The target was a VRR-Nuc domain protein.

Target sequence: MNMITADLTRAEQAREKFILAWSEKELQDHIVGVARALGFMAYHTHDSRRSEPGYPDLHLVHPVRGVSLFRELKSHKGRISPDQRKWGAALTAAGFDFDYWRPADVVSGRFLAELQGKGTR

Starting minibinder sequence: RRPRLSPEDRELYAEFARWAVRNRDRLIRKGYLNPDYEPEGEEAFARQFLGEAAAVREFDRYLREP

A model of the two together, with the target as the first chain:
Amino acid sequence: MNMITADLTRAEQAREKFILAWSEKELQDHIVGVARALGFMAYHTHDSRRSEPGYPDLHLVHPVRGVSLFRELKSHKGRISPDQRKWGAALTAAGFDFDYWRPADVVSGRFLAELQGKGTR
Amino acid sequence: RRPRLSPEDRELYAEFARWAVRNRDRLIRKGYLNPDYEPEGEEAFARQFLGEAAAVREFDRYLREP
């Protein structure tokens, strides 16, 4: 039986606060950096005004594994727009791997698991 | 806008960033650093390691070893 209530350190507790405070841009920088280290090619929009409203911010492709991920990035409490919901539903219905990533997904390890093919998609 | 971090948490983050820079080669050997990512500044460089709980545990050990 493990006694776990006092095991979190100051640094470990602060890690969550640091990550959850990331802007969408900071989240993108981290995600693209990790994905490229894992062999993904990454495309992200620089100017959403020139993109179809709601189209996902990020497309990750692993050419060796043959994996293609579409992801909409949101800050911790960022809202999902109706156009984003429309595009997400359409991509999912068409069989593409689409989801949202937030800073919490970095904290939990869900983001990394999905890149490694260990997630639910 | 600045994150909702206390002054103490901001200082801890700054120390983490400095530690990561000083230990770059070792952290690369452990596989924590992205060799293909070219971060803009030390804070962006340090953000790579926040996603790696093992890197944060190493930093915590550093803080406890005066």
């Amino acid at each position: 039986m493990n006694m776990i209530t006092a095991d979190l350190t100051r640094a470990e507790q602060a890690r969550e606060k640091f990550i959850l405070a990331w802007s969408e841009k900071e989240l993108q920088d981290h995600i693209v950096g990790v994905a490229r280290a894992l062999g993904f090619m990454a495309y992200h929009t620089h100017d959403s005004r020139r993109s179809e409203p709601g189209y996902p911010d990020l497309h990750l492709v692993h050419p060796v594994r043959g994996v293609s991920l579409f992801r909409e990035l949101k800050s911790h409490k960022g809202r999902i727009s109706p156009d984003q919901r429309k595009w997400g539903a359409a991509l999912t219905a068409a069989g593409f791997d689409f989801d949202y990533w937030r800073p919490a997904d970095v904290v939990s390890g869900r983001f990394l698991a999905e890149l490694q093919g260990k997630g639910t998609r | 806008r600045r994150p909702r971090l206390s002054p103490e948490d901001r200082e801890l983050y700054a120390e983490f960033a400095r530690w990561a820079v000083r230990n770059r080669d070792r952290l690369i050997r452990k596989g924590y650093l992205n060799p293909d990512y070219e971060p803009e500044g030390e804070e962006a460089f340090a953000r790579q390691f926040l996603g790696e709980a093992a890197a944060v545990r190493e930093f915590d050990r550093y803080l406890r070893e005066p």

All structures, and all judgments of whether binding rose, fell or held, were computed rather than measured.

## Step 1: Position 60

In silico, the Asp60Arg variant's affinity fell far below that of the starting design. Asp60, in the binder's third helix, had rested against the target's Thr9 and Ala11. The variant could not be placed reliably on the target, but a long, positive side chain may have been a poor fit where a short acid had sat.

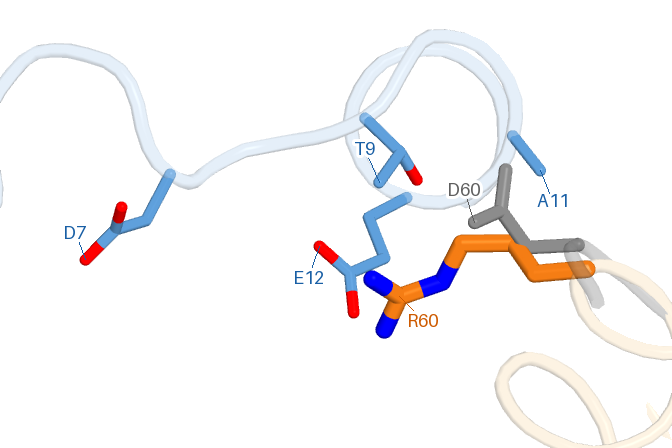
Asp60Arg overlaid on the earlier pose near target Thr9, Ala11 and Glu12, with the old side chain gray, the new one orange and target residues blue. These views use one predicted model apiece and draw its polar contacts as dashes; the text counts only contacts that most of the models share.

## Step 2: Positions 13, 56 and 60

The predicted outcome of Tyr13Trp/Val56Ile/Asp60His was a large loss of binding. Tyr13, in the binder's first helix, had lain against target Phe18, and Val56 against target Ala11, Glu12 and Arg15. Each substitution added bulk at an existing contact, so crowding was plausible, but no dependable pose emerged to show it.

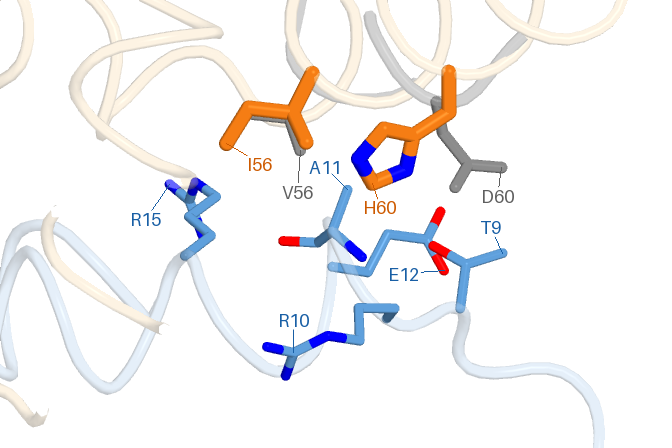
Asp60His and Val56Ile overlaid on the earlier pose near target Thr9, Ala11, Glu12 and Arg15.

## Step 3: Positions 8 and 47

Introducing Glu8Trp/Arg47Gln was predicted to lower binding sharply. Binder Glu8 had only grazed target Arg10, whereas Arg47, in the second helix, had leaned on target Trp22 and formed salt bridges with Glu26 and Asp29. Neutral glutamine could not keep those bridges, though the variant's pose was uncertain and the tryptophan may have contributed.

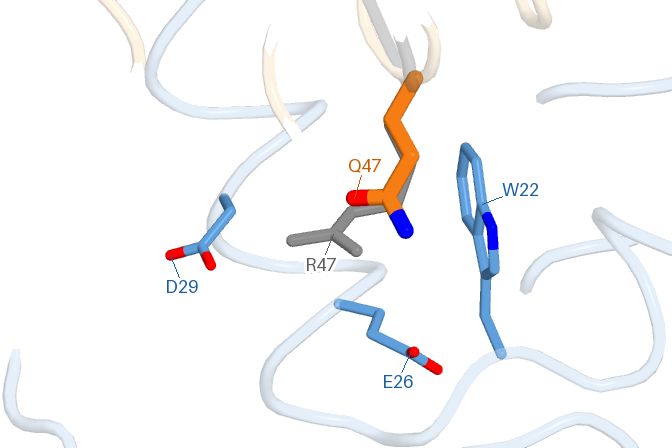
Arg47Gln with target Trp22, Glu26 and Asp29.

## Step 4: Positions 9 and 50

Asp9Thr/Leu50Ala counted as a setback for predicted binding. Binder Asp9 had formed a salt bridge with target Lys17, and Leu50 had nestled against the target's hydrophobic Phe18, Ile19 and Trp22. The new complex was poorly defined, but threonine lacked the charge and alanine the reach for these roles.

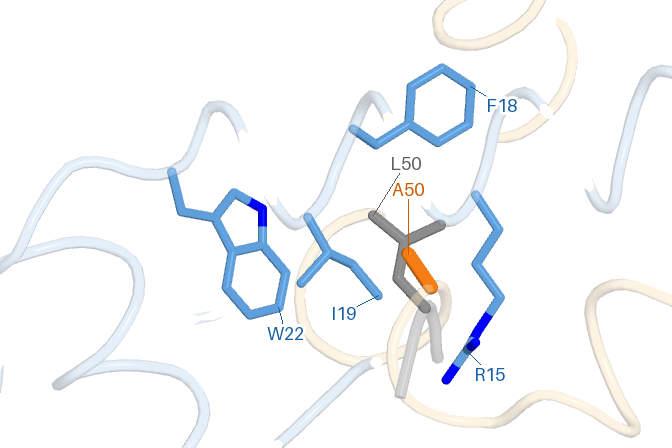
Leu50Ala with target Arg15, Phe18, Ile19 and Trp22.

## Step 5: Position 50

The Leu50Glu variant's computed affinity declined steeply relative to the working design, still the starting sequence. No trustworthy pose was found. A carboxylate is costly to strip of water, and the hydrophobic target patch that had held leucine probably offered little compensation.

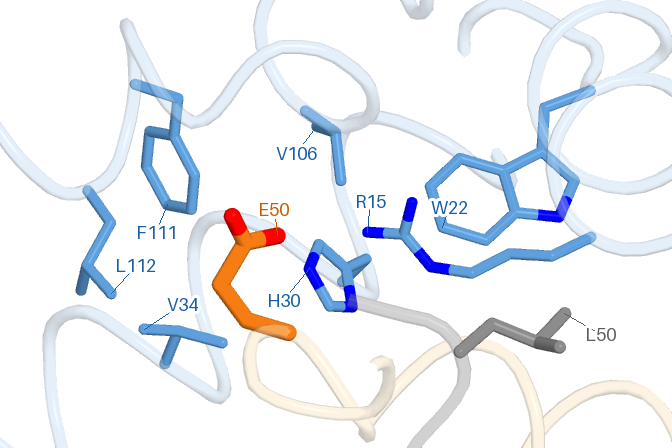
Leu50Glu overlaid on the earlier pose near target Arg15, Trp22, His30 and Val34.

## Step 6: Positions 50 and 57

For Leu50Ala/Arg57Trp, the modelled outcome was a loss of binding. Arg57, in the binder's third helix, had touched target Glu12, and the variant's own contacts could not be established. Leu50Ala had now appeared in two weaker variants, which cast suspicion on the shortened side chain without isolating it.

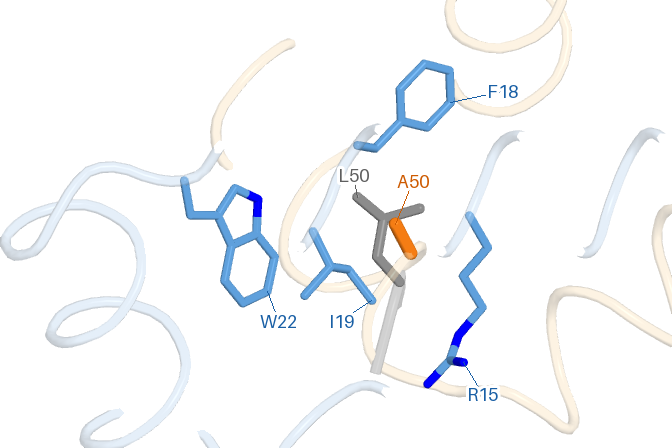
Leu50Ala with target Arg15, Phe18, Ile19 and Trp22.

## Step 7: Positions 34 and 52

Introducing Asn34Trp/Glu52Tyr was predicted to raise binding. Both positions lay in binder loops. Asn34 had hydrogen-bonded to the backbone of target Ala37; tryptophan gave up that bond and spread over Gly33 and Ala37, small residues that leave room for a flat ring. Glu52 had only brushed target Arg15 and Leu112, whereas tyrosine settled against target Val34.

Added nonpolar contact probably explained the gain, though the credit could not be divided. This variant became the working design.

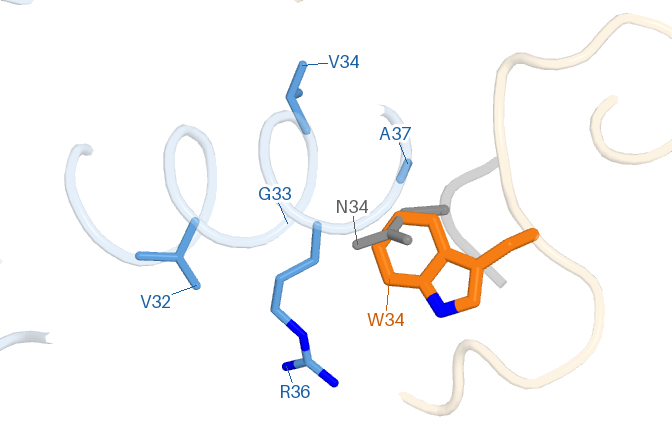
Asn34Trp with target Gly33, Val34, Arg36 and Ala37.

## Step 8: Positions 5, 47 and 60

Leu5Pro/Arg47His/Asp60Glu proved an improvement in predicted binding. Binder His47 lost arginine's salt bridges but lay against target Trp22, Glu26 and His30 and hydrogen-bonded to the Glu26 backbone, so those bridges appeared dispensable. Pro5, in the binder's opening loop, kept leucine's contact with target Phe18. Glu60 hydrogen-bonded to target Thr9, although it approached the like charge of Glu12.

Other contacts shifted too, and no single substitution could be credited. All three were carried forward.

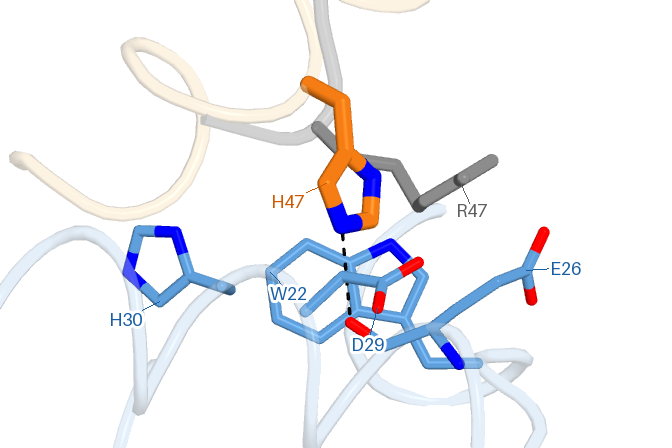
Arg47His with target Trp22, Glu26, Asp29 and His30.

## Step 9: Positions 13 and 51

In silico, the Tyr13Leu/Gly51Ser variant bound far more weakly than the working design, and it had no well-defined pose. Leucine removed the binder ring that had met target Phe18. Gly51, in the loop after the second helix, had made a backbone hydrogen bond to target Arg15, possibly in a conformation that serine adopts less readily.

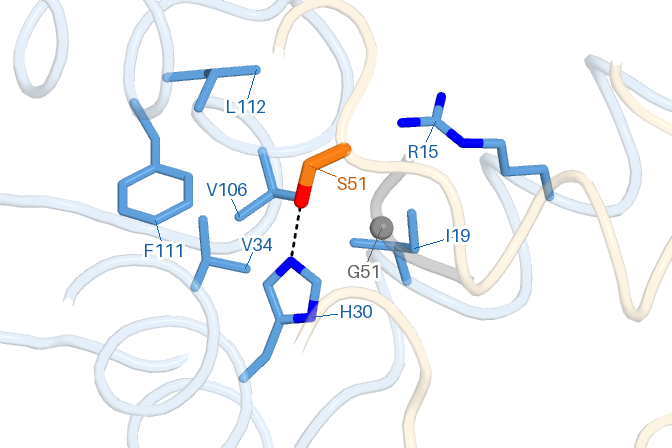
Gly51Ser with target Arg15, Ile19, His30 and Val34.

## Step 10: Position 49

The computed outcome of Phe49Leu was a large gain in binding. Neither side chain at this position in the second helix touched the target consistently. Elsewhere, binder Gln48 gained a hydrogen bond to the backbone of target Gly33, Leu50 regained contact with target Trp22, and Arg2 reached target His76, while Val56 left target Glu12.

The effect seemed indirect: the smaller side chain may have let its neighbours seat better. Leu49 entered the working design.

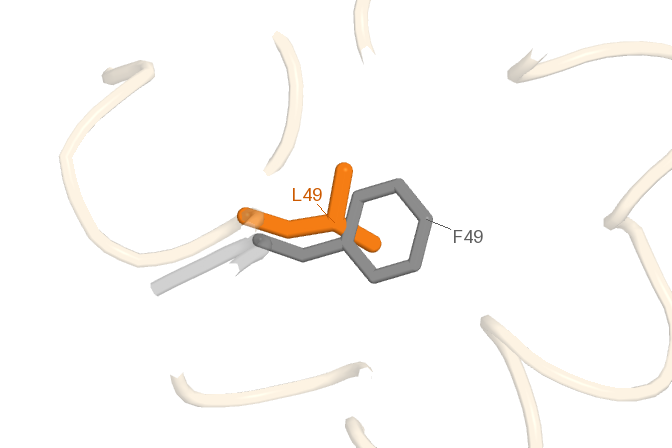
Phe49Leu, with no target residue close enough to be drawn.

## Step 11: Positions 5 and 48

Introducing Pro5Leu/Gln48Val was predicted to weaken binding greatly. Binder Gln48 had hydrogen-bonded with target His30 and the Gly33 backbone; valine, short and nonpolar, merely skimmed His30 and Val34. The restored Leu5 kept target Phe18 but lost Lys17, and binder Arg2 came away from target Leu20 and His76. Either substitution could have been responsible.

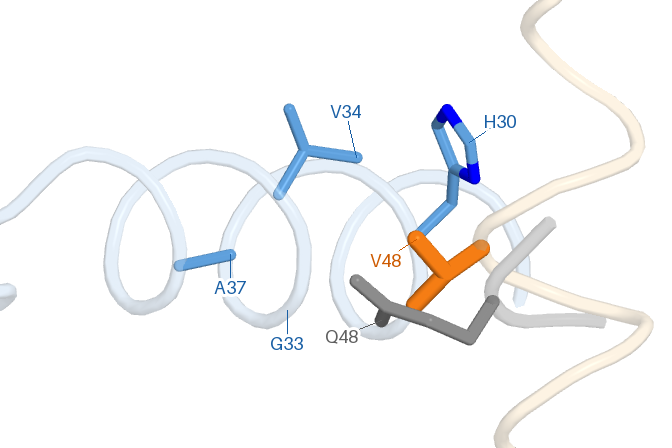
Gln48Val with target His30, Gly33, Val34 and Ala37.

## Step 12: Position 50

Leu50Glu, now made in the newer working design, ranked as a severe setback for predicted binding. Leucine had been lying against target Arg15, Ile19 and Trp22, and glutamate again gave no reliable complex. The same result in two backgrounds suggested that even the nearby arginine could not make this site hospitable to an acid.

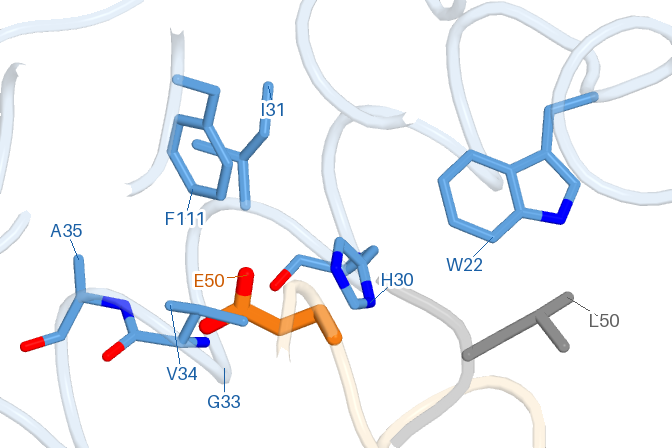
Leu50Glu overlaid on the earlier pose near target Trp22, His30, Ile31 and Val34.

## Step 13: Position 34

The Trp34Ile variant's modelled affinity declined relative to the working design. The binder's tryptophan had covered target Gly33, Arg36 and Ala37, whereas isoleucine made no lasting contact, and binder His47 and Gln48 rearranged around target His30. Hydrophobicity alone seemed insufficient here; the breadth of the ring probably mattered.

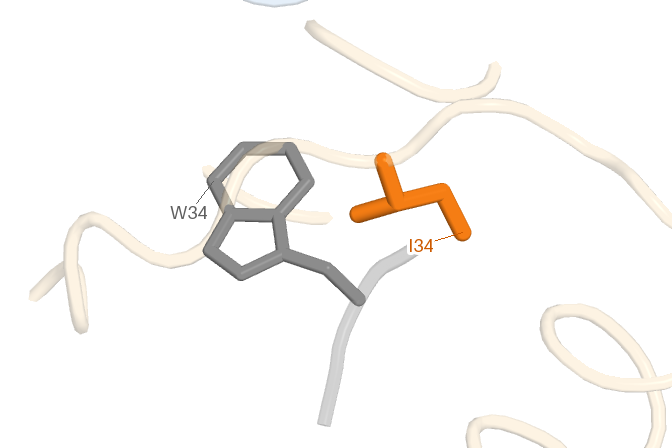
Trp34Ile, with the old binder overlaid on the new pose and no target residue close enough to be drawn.

## Step 14: Positions 4, 34 and 48

The predicted result of Arg4Val/Trp34Ile/Gln48Asp was a heavy loss of binding. Binder position 4 only grazed target Lys17, before and after. Ile34 reached target Ala37 but covered less than tryptophan had, and Asp48 touched target Gly33 without glutamine's hydrogen bonds. The loss exceeded that of Trp34Ile alone, perhaps because of those missing bonds, although Arg4Val could not be excluded.

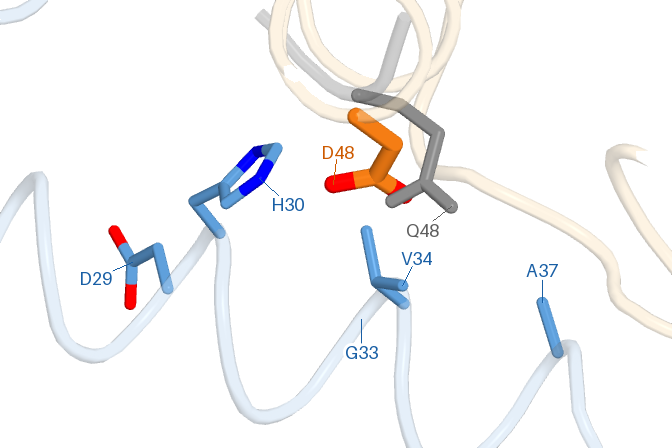
Gln48Asp with target Asp29, His30, Gly33 and Val34.

## Step 15: Position 60

Introducing Glu60Asp left predicted binding essentially intact, and the working design kept Glu60. The binder's glutamate had by now been touching target Ala11, close to the like-charged Glu12. Aspartate avoided that approach and hydrogen-bonded to target Thr9, yet brought no clear benefit. Either acid appeared to suit the site.

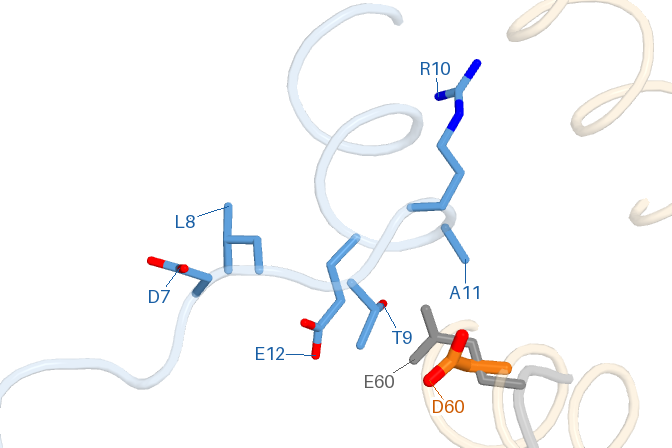
Glu60Asp with target Thr9, Arg10, Ala11 and Glu12.

## Step 16: Positions 2, 9 and 64

Arg2Tyr/Asp9Val/Arg64Thr amounted to a major setback for computed binding. Binder Val9 still touched target Ala14 and Phe18 but lost aspartate's salt bridges to Arg10 and Lys17. Tyr2 stayed against target Leu20 and His76 without arginine's hydrogen bond, and Thr64 gave up a faint contact with target Ile4. The broken salt bridges were a likely cause, though not an isolated one.

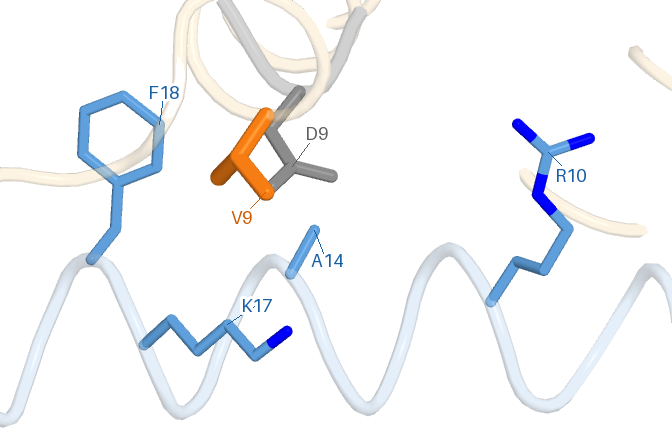
Asp9Val with target Arg10, Ala14, Lys17 and Phe18.

## Step 17: Position 2

In silico, the Arg2Thr variant's affinity was on par with that of the working design, which retained Arg2. Threonine reproduced the contacts with target Leu20 and His76, including the hydrogen bond to His76. Neither length nor positive charge seemed necessary at this end of the binder.

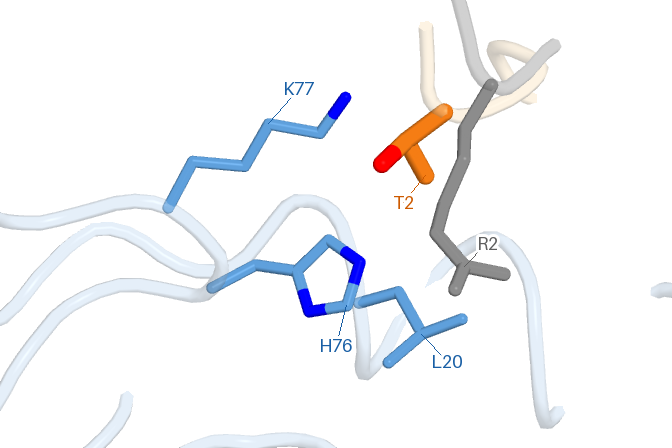
Arg2Thr with target Leu20, His76 and Lys77.

## Step 18: Positions 52 and 60

The modelled outcome of Tyr52Asn/Glu60Asp was a loss of binding. Binder Tyr52 had lain against target Val34 and Leu112, whereas the small, polar asparagine only brushed Arg15, and binder Gln48 lost its hydrogen bonds as well. Asp60 rested on target Thr9 and Ala11. Because Glu60Asp alone had been neutral, removal of the ring was the probable cause.

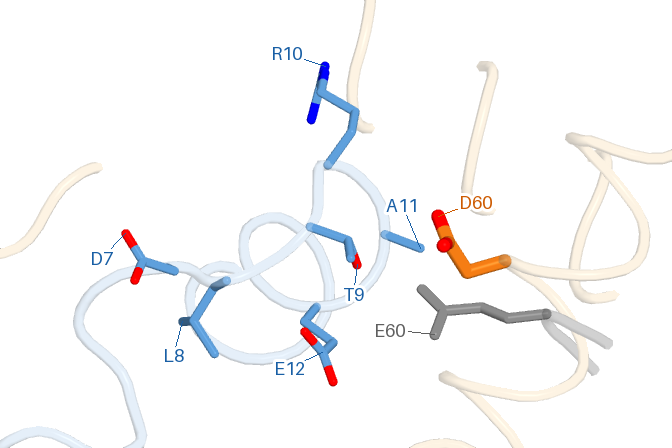
Glu60Asp with target Thr9, Arg10, Ala11 and Glu12.

## Step 19: Positions 4 and 52

Introducing Arg4Trp/Tyr52Phe was predicted to lower binding substantially. Binder Phe52 kept target Val34 but no longer reached Leu112. Trp4, unlike arginine, pressed against target Phe18, while binder Arg10 lost that contact and Arg2 left target His76. The new ring may have disturbed the binder's opening segment, but its effect could not be separated from that of the missing tyrosine hydroxyl.

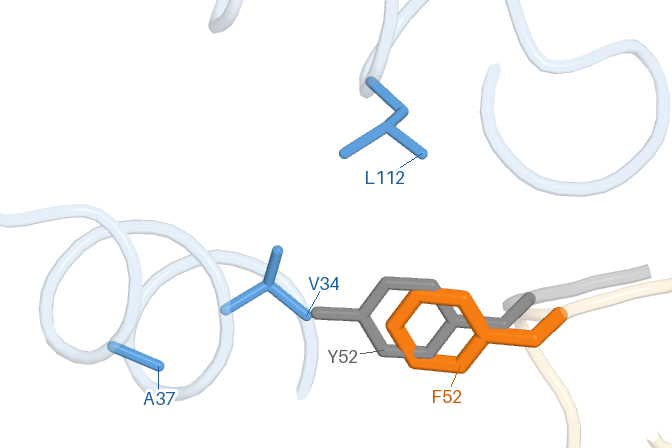
Tyr52Phe with target Val34, Ala37 and Leu112.

## The final design

The best design was the one reached in step 10, carrying Leu5Pro/Asn34Trp/Arg47His/Phe49Leu/Glu52Tyr/Asp60Glu. It was predicted to bind far better than the starting design, with a confidently modelled interface.

Final sequence: RRPRPSPEDRELYAEFARWAVRNRDRLIRKGYLWPDYEPEGEEAFAHQLLGYAAAVREFERYLREP

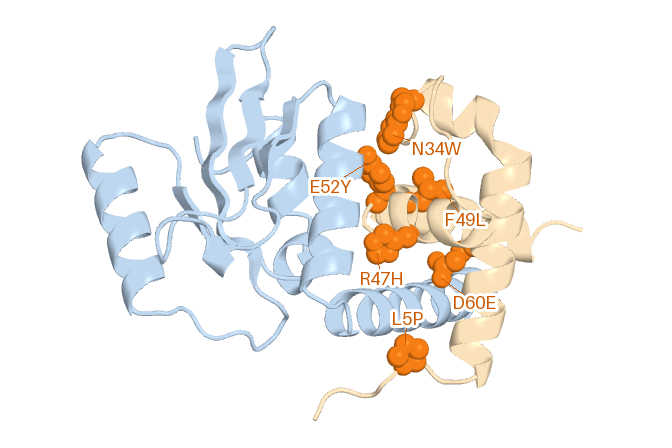
The final complex, with the target pale blue, the binder pale orange and the side chains that differ from the start shown as orange spheres.

## What the predictions favored

The predictions favored nonpolar side chains matched in shape to the target: leucine at binder position 50 against target Ile19 and Trp22, tryptophan at 34 across target Gly33, Arg36 and Ala37, and tyrosine at 52 against target Val34 and Leu112. Just off the interface, leucine at 49 was strongly preferred to phenylalanine.

Polar contacts surrounded these anchors. The best design had Asp9 paired with target Arg10 and Lys17, His47 and Gln48 hydrogen-bonded along the target's Glu26–Gly33 stretch, and the Gly51 backbone bonded to target Arg15. Binder Pro5 and Tyr13 covered target Phe18, and Val56 met target Ala11 and Arg15. Support for these choices was less direct, since they were changed only in combination. Position 60 accepted either acid, and position 2 arginine or threonine.

The clearest things to avoid were glutamate at binder position 50, arginine at 60 and isoleucine in place of Trp34. Predicted binding also fell in combinations that shrank Leu50 or Tyr52, removed the charge of Asp9, or replaced Gln48 with a shorter side chain.